The target is 2-amino-4-hydroxy-6-hydroxymethyldihydropteridine pyrophosphokinase from Gammaproteobacteria.

Target sequence: MKYATAYIGLGANLGDPVQQLHQALAAITRLTGTKLVQASSFYRNPAIGPEQPDYVNAVAEILTSLAPLDLLDALQAVERKAGRRREYEQRWGPRPLDLDILLYDNKVIEHERLVVPHVEMRHRPFVIFPLLEIAPHITLPTGEPVASLAKALSPECLRKI

Starting binder sequence: QRRKSYAERFLEFLARFLREFEREMRERGNGMSREERKEEFARRFDEFMERFEEFMEELERRQ

The predicted pose of the binder on its target:
């Protein structure tokens, strides 16, 4: 069986976000051909604006035999299970859990449903810093160290839980 | 105090498994290729999952 290394961004800010991330990690490890190699600490991240709860974020490293689009489908199913109540009232309303494929081996993927490396990760401290916690020497497919991206970012609003 | 959820118990057991795997790989797996290490991790992870599920089933029978 051939395994790919993938990095998954996790975020939640509704309900009990810490419990949501615990449940998401457990659900990810039950996916077909998928093993959890590491998970970062959970980080509290202040929401934009006073009306929104704070986010809790983490990054997971997995081994998976799922191809990138199959992995995407599986992660979306985990998200739907966490936000199932929305499908009958608001098709596109807020979700309690976000799961993103950040990196998949050294692949560059430019598909209408999936772009890897994740397009926004380079600008997100709540992705970059948890990722560097578990993979301090990781590079993008271009060879650029992720640590170099962190130089333009500040972790000062992130609090380890 | 509140009871631990399935997910909380899973992550606690997983943390112990991961630490043990890392220790063993440092002691004897340093010569393994990247692919060999992935295969060994996947094999041991499957064994870990079986033991964890057996533990959770037994715990539920005793409630």
């Amino acid at each position: 069986m051939k395994y790919a290394t993938a990095y998954i961004g996790l975020g939640a800010n509704l309900g009990d976000p810490v419990q949501q991330l615990h449940q998401a990690l457990a659900a990810i490890t039950r996916l077909t051909g998928t093993k959890l190699v590491q998970a970062s600490s959970f980080y509290r991240n202040p929401a934009i604006g006073p009306e929104q709860p704070d986010y809790v974020n983490a990054v997971a490293e997995i081994l998976t035999s799922l191809a990138p689009l199959d992995l995407l489908d599986a992660l979306q199913a985990v998200e739907r299970k966490a936000g199932r109540r929305r499908e009958y009232e608001q098709r596109w309303g807020p979700r309690p859990l976000d799961l993103d494929i950040l990196l998949y081996d050294n692949k560059v993927i430019e598909h209408e449903r999936l772009v890897v490396p994740h397009v926004e990760m380079r600008h997100r401290p709540f992705v970059i810093f948890p990722l560097l916690e578990i993979a301090p020497h990781i590079t993008l497919p271009t060879g650029e160290p992720v640590a170099s991206l962190a130089k333009a970012l500040s972790p000062e609003c992130l609090r380890k839980i | 105090q509140r009871r631990k959820s399935y997910a909380e118990r899973f992550l606690e057991f997983l943390a112990r498994f991961l630490r043990e795997f890392e220790r063993e790989m440092r002691e004897r797996g340093n010569g393994m290729s990247r692919e060999e290490r992935k295969e060994e991790f996947a094999r041991r992870f499957d064994e870990f999952m079986e033991r964890f599920e057996e533990f959770m089933e037994e715990l539920e029978r005793r409630q």

All structures and binding outcomes here are computer predictions, not measurements.

## Candidate 1: position 18

The first candidate has glutamate in place of Leu18, a residue of the binder's first helix that rests against the target's Val37. It scores far below the starting design, which remains the parent sequence. No reliable binding pose emerges, probably because a charged carboxylate is a poor partner for valine's nonpolar side chain.

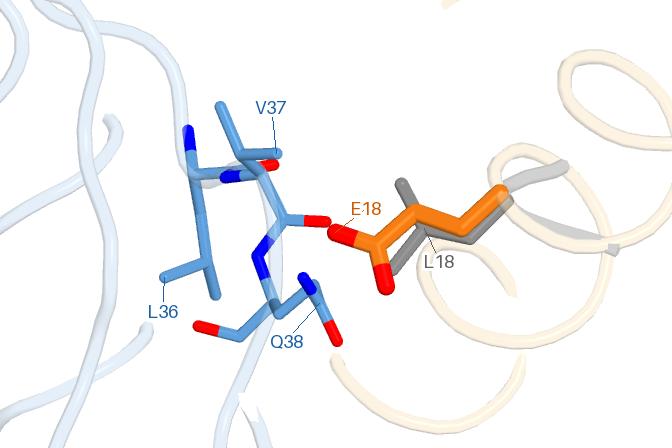
Glutamate (orange) in place of Leu18 (gray), overlaid on the parent's pose, with target residues Leu36, Val37 and Gln38 in blue. Dashes in these pictures mark polar contacts in a single prediction; some don't hold up in repeat predictions, and the text doesn't count them.

## Candidate 2: position 45

Tryptophan goes in place of Phe45, which projects from the binder's second helix onto the target's Thr29, Lys35 and Leu36. The change is predicted to be deleterious and is dropped. The binder's placement becomes uncertain. Tryptophan is still aromatic, but its double ring may fit badly in a space that accommodates phenylalanine.

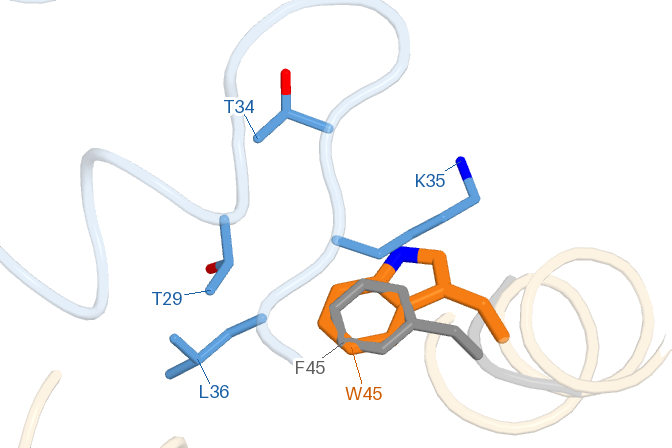
Tryptophan in place of Phe45, with target residues Thr29, Thr34, Lys35 and Leu36.

## Candidate 3: position 18

This candidate has alanine in place of Leu18, the binder's contact with target Val37. It scores far below the parent sequence and is set aside. There is again no dependable pose. Since alanine adds no charge, the result suggests that the position needs enough nonpolar bulk to reach the target's strand.

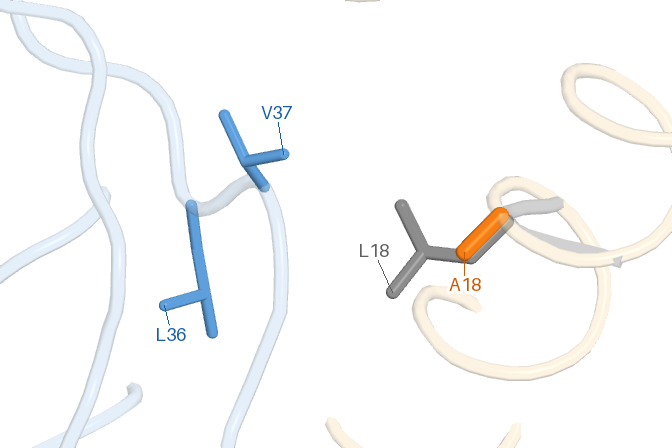
Alanine in place of Leu18, overlaid on the parent's pose, with target residues Leu36 and Val37.

## Candidate 4: position 10

The change is leucine in place of Phe10, in the binder's first helix, where the ring lies against Ala26 and Thr29 of a target helix. The candidate scores far above the parent sequence and takes over that role.

Leu10 keeps both contacts. Elsewhere, binder Tyr6 gains contact with target Ala26, binder Leu18 reaches target Gln38, and binder Lys38 forms a salt bridge with target Asp105, while binder Ala7 loses target Gln23. A smaller hydrophobic side chain may let the binder settle better against the target, with effects that reach well beyond the changed position.

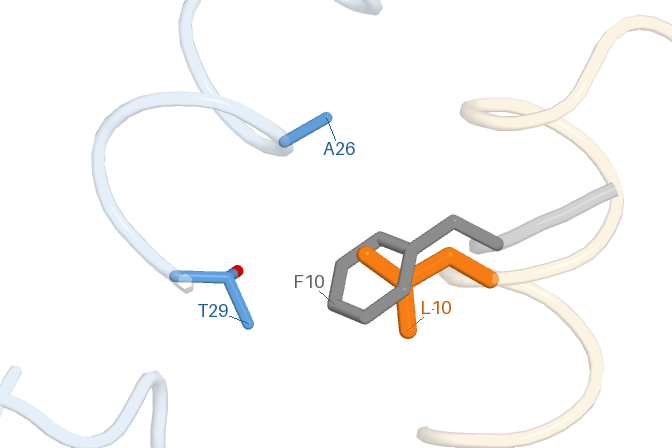
Leucine in place of Phe10, with target residues Ala26 and Thr29.

## Candidate 5: position 38

Alanine is tried in place of Lys38, in the binder's second helix. The lysine lies against the target's Tyr3 and Leu63, hydrogen bonds to the Tyr3 backbone and pairs with Asp105. The change is predicted to be strongly deleterious, so lysine stays. The complex has no well-defined arrangement. A methyl group offers neither lysine's long hydrocarbon stem nor its charged tip, and either loss could be responsible.

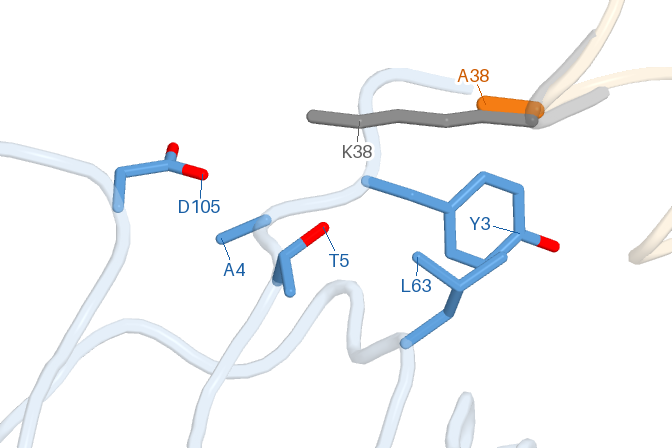
Alanine in place of Lys38, overlaid on the parent's pose, with target residues Tyr3, Ala4, Thr5, Leu63 and Asp105.

## Candidate 6: position 46

Here asparagine stands in place of Asp46, a second-helix residue of the binder that forms a salt bridge with target Lys35. This scores far below the parent sequence and is not kept. No trustworthy pose is found. Asparagine has nearly the shape of aspartate but is uncharged, so the negative charge is probably part of what this position needs.

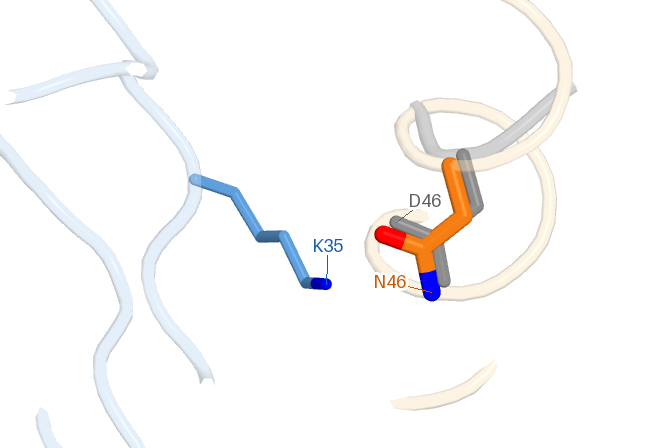
Asparagine in place of Asp46, overlaid on the parent's pose, with target residue Lys35.

## Candidate 7: position 10

The next candidate carries alanine in place of the binder's Leu10, which touches target Ala26 and Thr29. The prediction is strongly deleterious, and leucine is retained.

Ala10 makes no consistent contact with the target. Binder residues Tyr6, Glu8 and Leu18 lose their contacts with target Ala26, His22 and Gln38, respectively. New contacts from binder Ala7, Glu39 and Phe41 to target Gln23, Tyr3 and Leu36 evidently do not compensate. The site seems to favor an intermediate size, with phenylalanine too bulky and alanine too short.

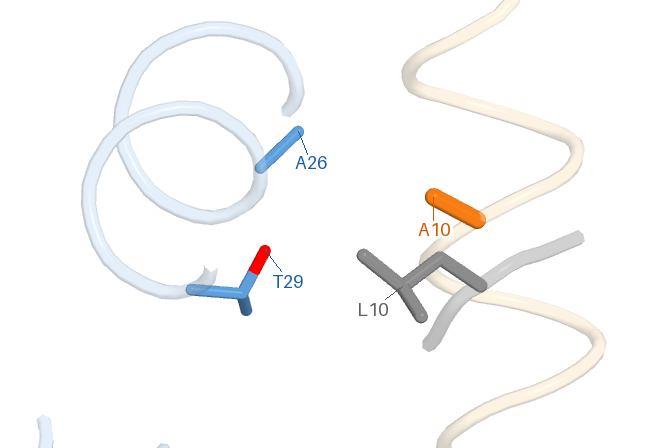
Alanine in place of Leu10, with target residues Ala26 and Thr29.

## Candidate 8: position 38

Arginine goes in place of the binder's Lys38, whose target partners are Tyr3, Leu63 and Asp105. The change is predicted to be neutral, and the parent sequence keeps its lysine.

Arg38 preserves the packing, the backbone hydrogen bond and the salt bridge. It also touches target Ala4 and hydrogen bonds to Thr5, while binder Glu39 picks up target Tyr3. These additions bring no clear gain, which suggests that either long, positively charged side chain already supplies what matters here.

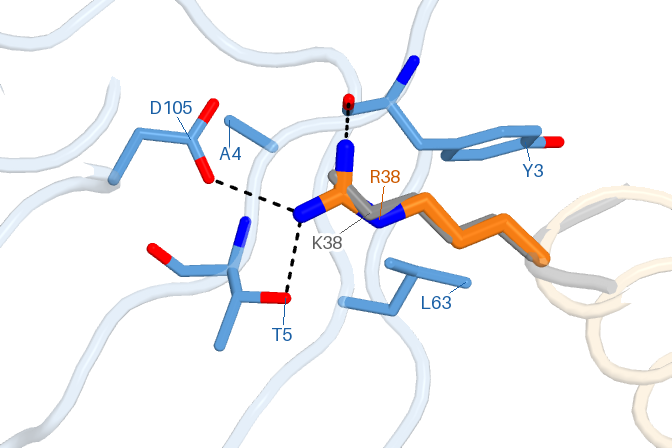
Arginine in place of Lys38, with target residues Tyr3, Ala4, Thr5, Leu63 and Asp105.

## Candidate 9: position 35

This candidate has isoleucine in place of Glu35, a residue of the binder's second helix that only grazes the target's Lys2 and Tyr3. It scores far below the parent sequence and is discarded. The binder can no longer be placed with confidence, and such faint contacts do not explain so large a drop. Lost attraction to target Lys2 or a disturbance of the binder's own helix is possible, but neither is established.

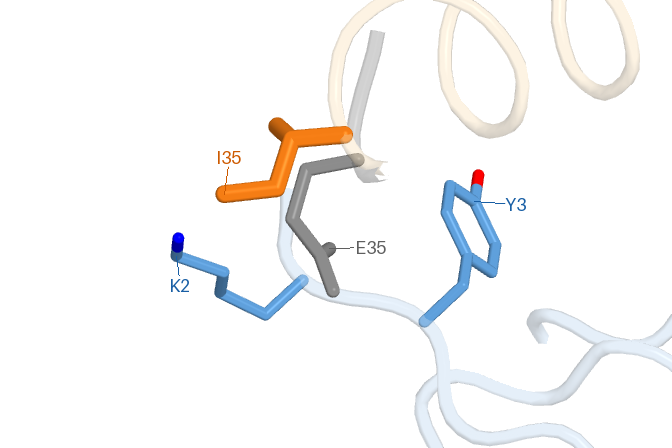
Isoleucine in place of Glu35, overlaid on the parent's pose, with target residues Lys2 and Tyr3.

## Candidate 10: position 53

The change is aspartate in place of Glu53, which forms a salt bridge from the binder's second helix to target Arg30. It is predicted to be beneficial and is carried into the parent sequence.

Asp53 maintains the salt bridge with a side chain one carbon shorter. Binder Met49 now also lies against Arg30, although binder Leu18 loses contact with target Gln38. The shorter acid may hold the arginine where its stem can meet the methionine.

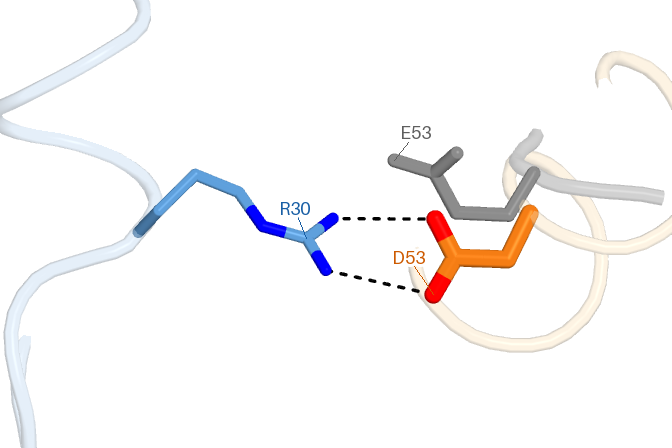
Aspartate in place of Glu53, with target residue Arg30.

## Candidate 11: position 45

Leucine is tried in place of the binder's Phe45, the ring that covers target Thr29, Lys35 and Leu36. The candidate scores far below the parent sequence, so phenylalanine remains. It yields no reliable pose. With both a larger and a smaller hydrophobic residue faring worse, the site appears to select for the size and flat shape of a phenyl ring. The swap that helps at position 10 does not transfer here.

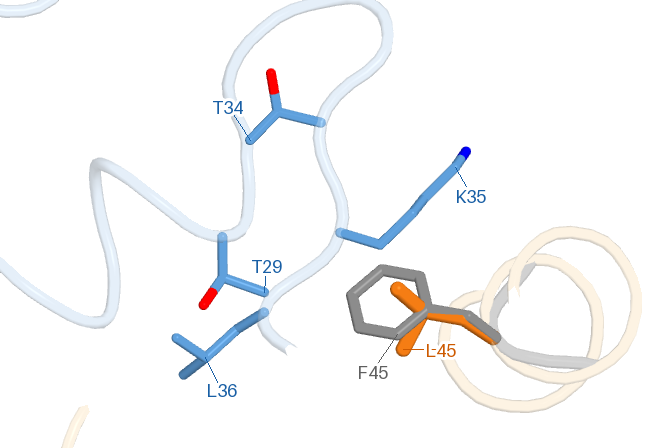
Leucine in place of Phe45, overlaid on the parent's pose, with target residues Thr29, Thr34, Lys35 and Leu36.

## Candidate 12: position 18

Here phenylalanine stands in place of the binder's Leu18, which in the current parent sequence contacts only target Val37. The candidate scores above that sequence and replaces it.

Phe18 spans both Val37 and Gln38 of the target, and binder Lys38 gains packing against target Tyr3. The broader nonpolar side chain probably covers more of the target's strand, a reading consistent with the poor results for small alanine and charged glutamate.

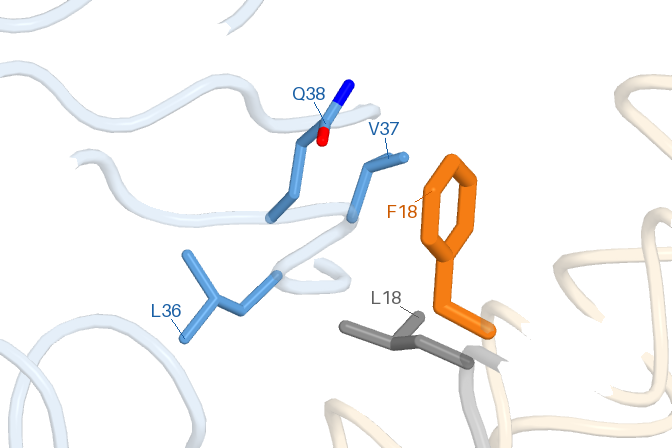
Phenylalanine in place of Leu18, with target residues Leu36, Val37 and Gln38.

## Candidate 13: position 46

Glutamine goes in place of the binder's Asp46, the salt-bridge partner of target Lys35. This is predicted to be strongly deleterious and is not adopted. The pose is left unresolved. Glutamine both removes the charge and lengthens the side chain, and either difference could spoil the pairing with the lysine.

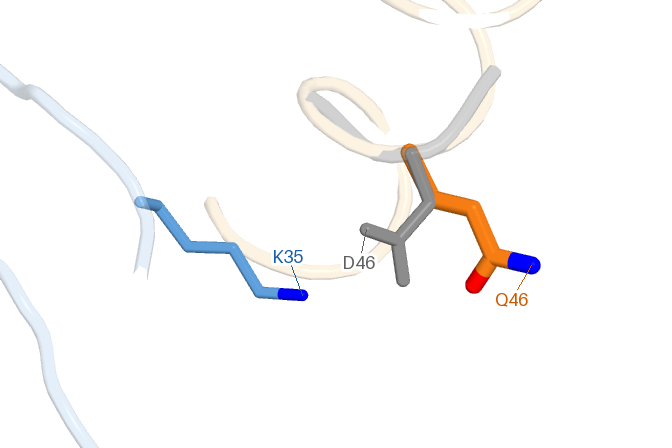
Glutamine in place of Asp46, overlaid on the parent's pose, with target residue Lys35.

## Candidate 14: position 46

This candidate has glutamate in place of the binder's Asp46, again opposite target Lys35. It scores far below the parent sequence, which keeps aspartate. No convincing pose is obtained even though the charge is preserved. Taken with the two amides, this suggests that the position needs both a carboxylate and a short reach, since an extra carbon may carry the charge out of position.

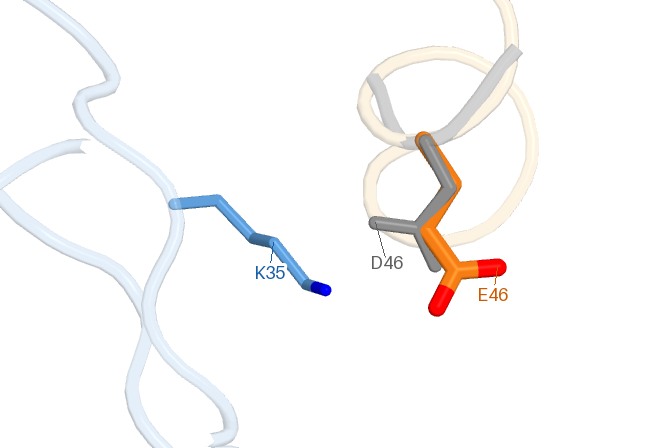
Glutamate in place of Asp46, overlaid on the parent's pose, with target residue Lys35.

## Candidate 15: position 42

The change is leucine in place of Ala42, which sits in the binder's second helix against target Tyr3 and Lys35. It is predicted to be deleterious, and alanine stays.

Leu42 keeps both contacts and adds target Leu63, but its neighbors suffer. Binder Lys38 loses its salt bridge to target Asp105, binder Phe41 leaves target Lys35, and binder Phe45 leaves target Thr29. The added bulk probably props the helix away from the surface.

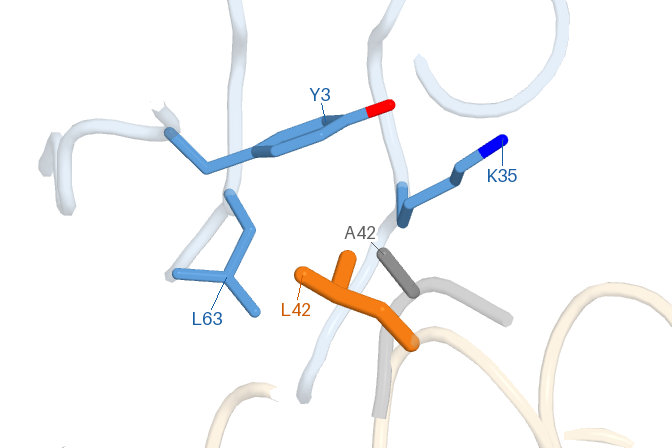
Leucine in place of Ala42, with target residues Tyr3, Lys35 and Leu63.

## Candidate 16: position 14

Tyrosine is tried in place of Leu14, which rests on target Leu36 from the binder's first helix. The candidate scores far below the parent sequence and is dropped.

Tyr14 touches target Leu36 and Val37 and hydrogen bonds to the backbone of both, while binder Phe41 gains contact with Leu36. These added contacts do not account for the decline. The cost may come from crowding a large ring into the interface or from burying its polar hydroxyl.

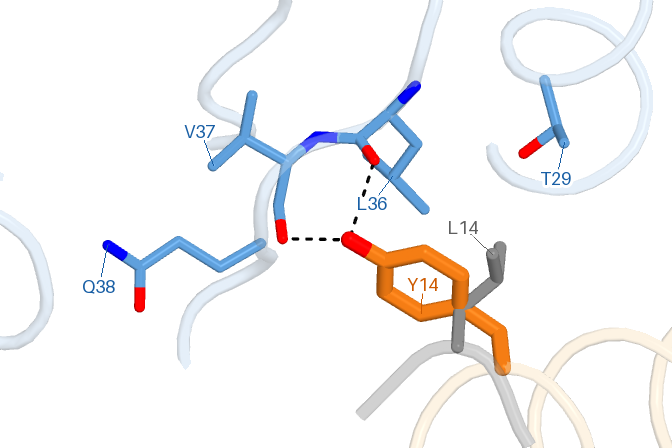
Tyrosine in place of Leu14, with target residues Thr29, Leu36, Val37 and Gln38.

## The resulting design

The best design is candidate 12, with leucine in place of Phe10, phenylalanine in place of Leu18 and aspartate in place of Glu53. It scores far above the starting design, and its interface is predicted with confidence.

Final binder sequence: QRRKSYAERLLEFLARFFREFEREMRERGNGMSREERKEEFARRFDEFMERFDEFMEELERRQ

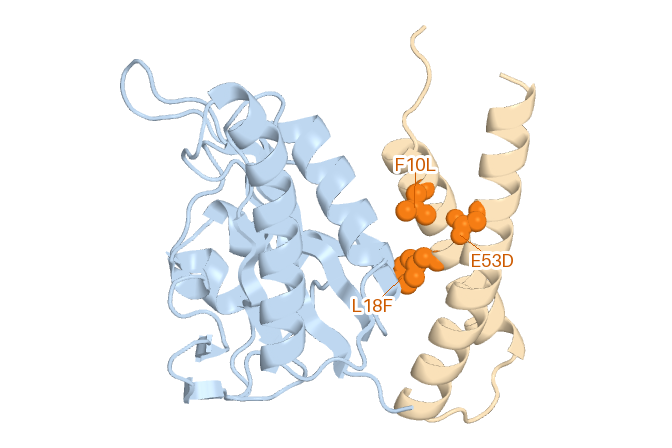
The whole final complex, with the target in pale blue, the binder in pale orange and the side chains that differ from the start as orange spheres.

## What the target wants from a binder

The predictions favor a hydrophobic center fitted to the target's helix around Ala26 and Thr29 and its strand from Lys35 to Gln38. Among the residues tried, the binder does best with leucine at 10 and 14, phenylalanine at 18 and 45, and a small alanine at 42. Binder Leu11 and Phe41 add to this surface, and Tyr6 hydrogen bonds to target Arg30, but these positions are untested.

Around that center, the predictions favor three salt bridges: lysine or arginine at binder position 38 for target Asp105, aspartate at 46 for target Lys35, and aspartate at 53 for target Arg30. The short acid is preferred over glutamate at both acidic positions. Binder Glu35 is also worth keeping, although its role is unclear.

The changes to avoid in the binder are alanine at 10, 18 or 38, glutamate at 18, isoleucine at 35, an amide or longer acid at 46, added bulk at 14 or 42, and a larger or smaller side chain at 45. Extra contacts alone are a poor guide, since the candidates with Arg38, Leu42 and Tyr14 all gain some without improving predicted binding.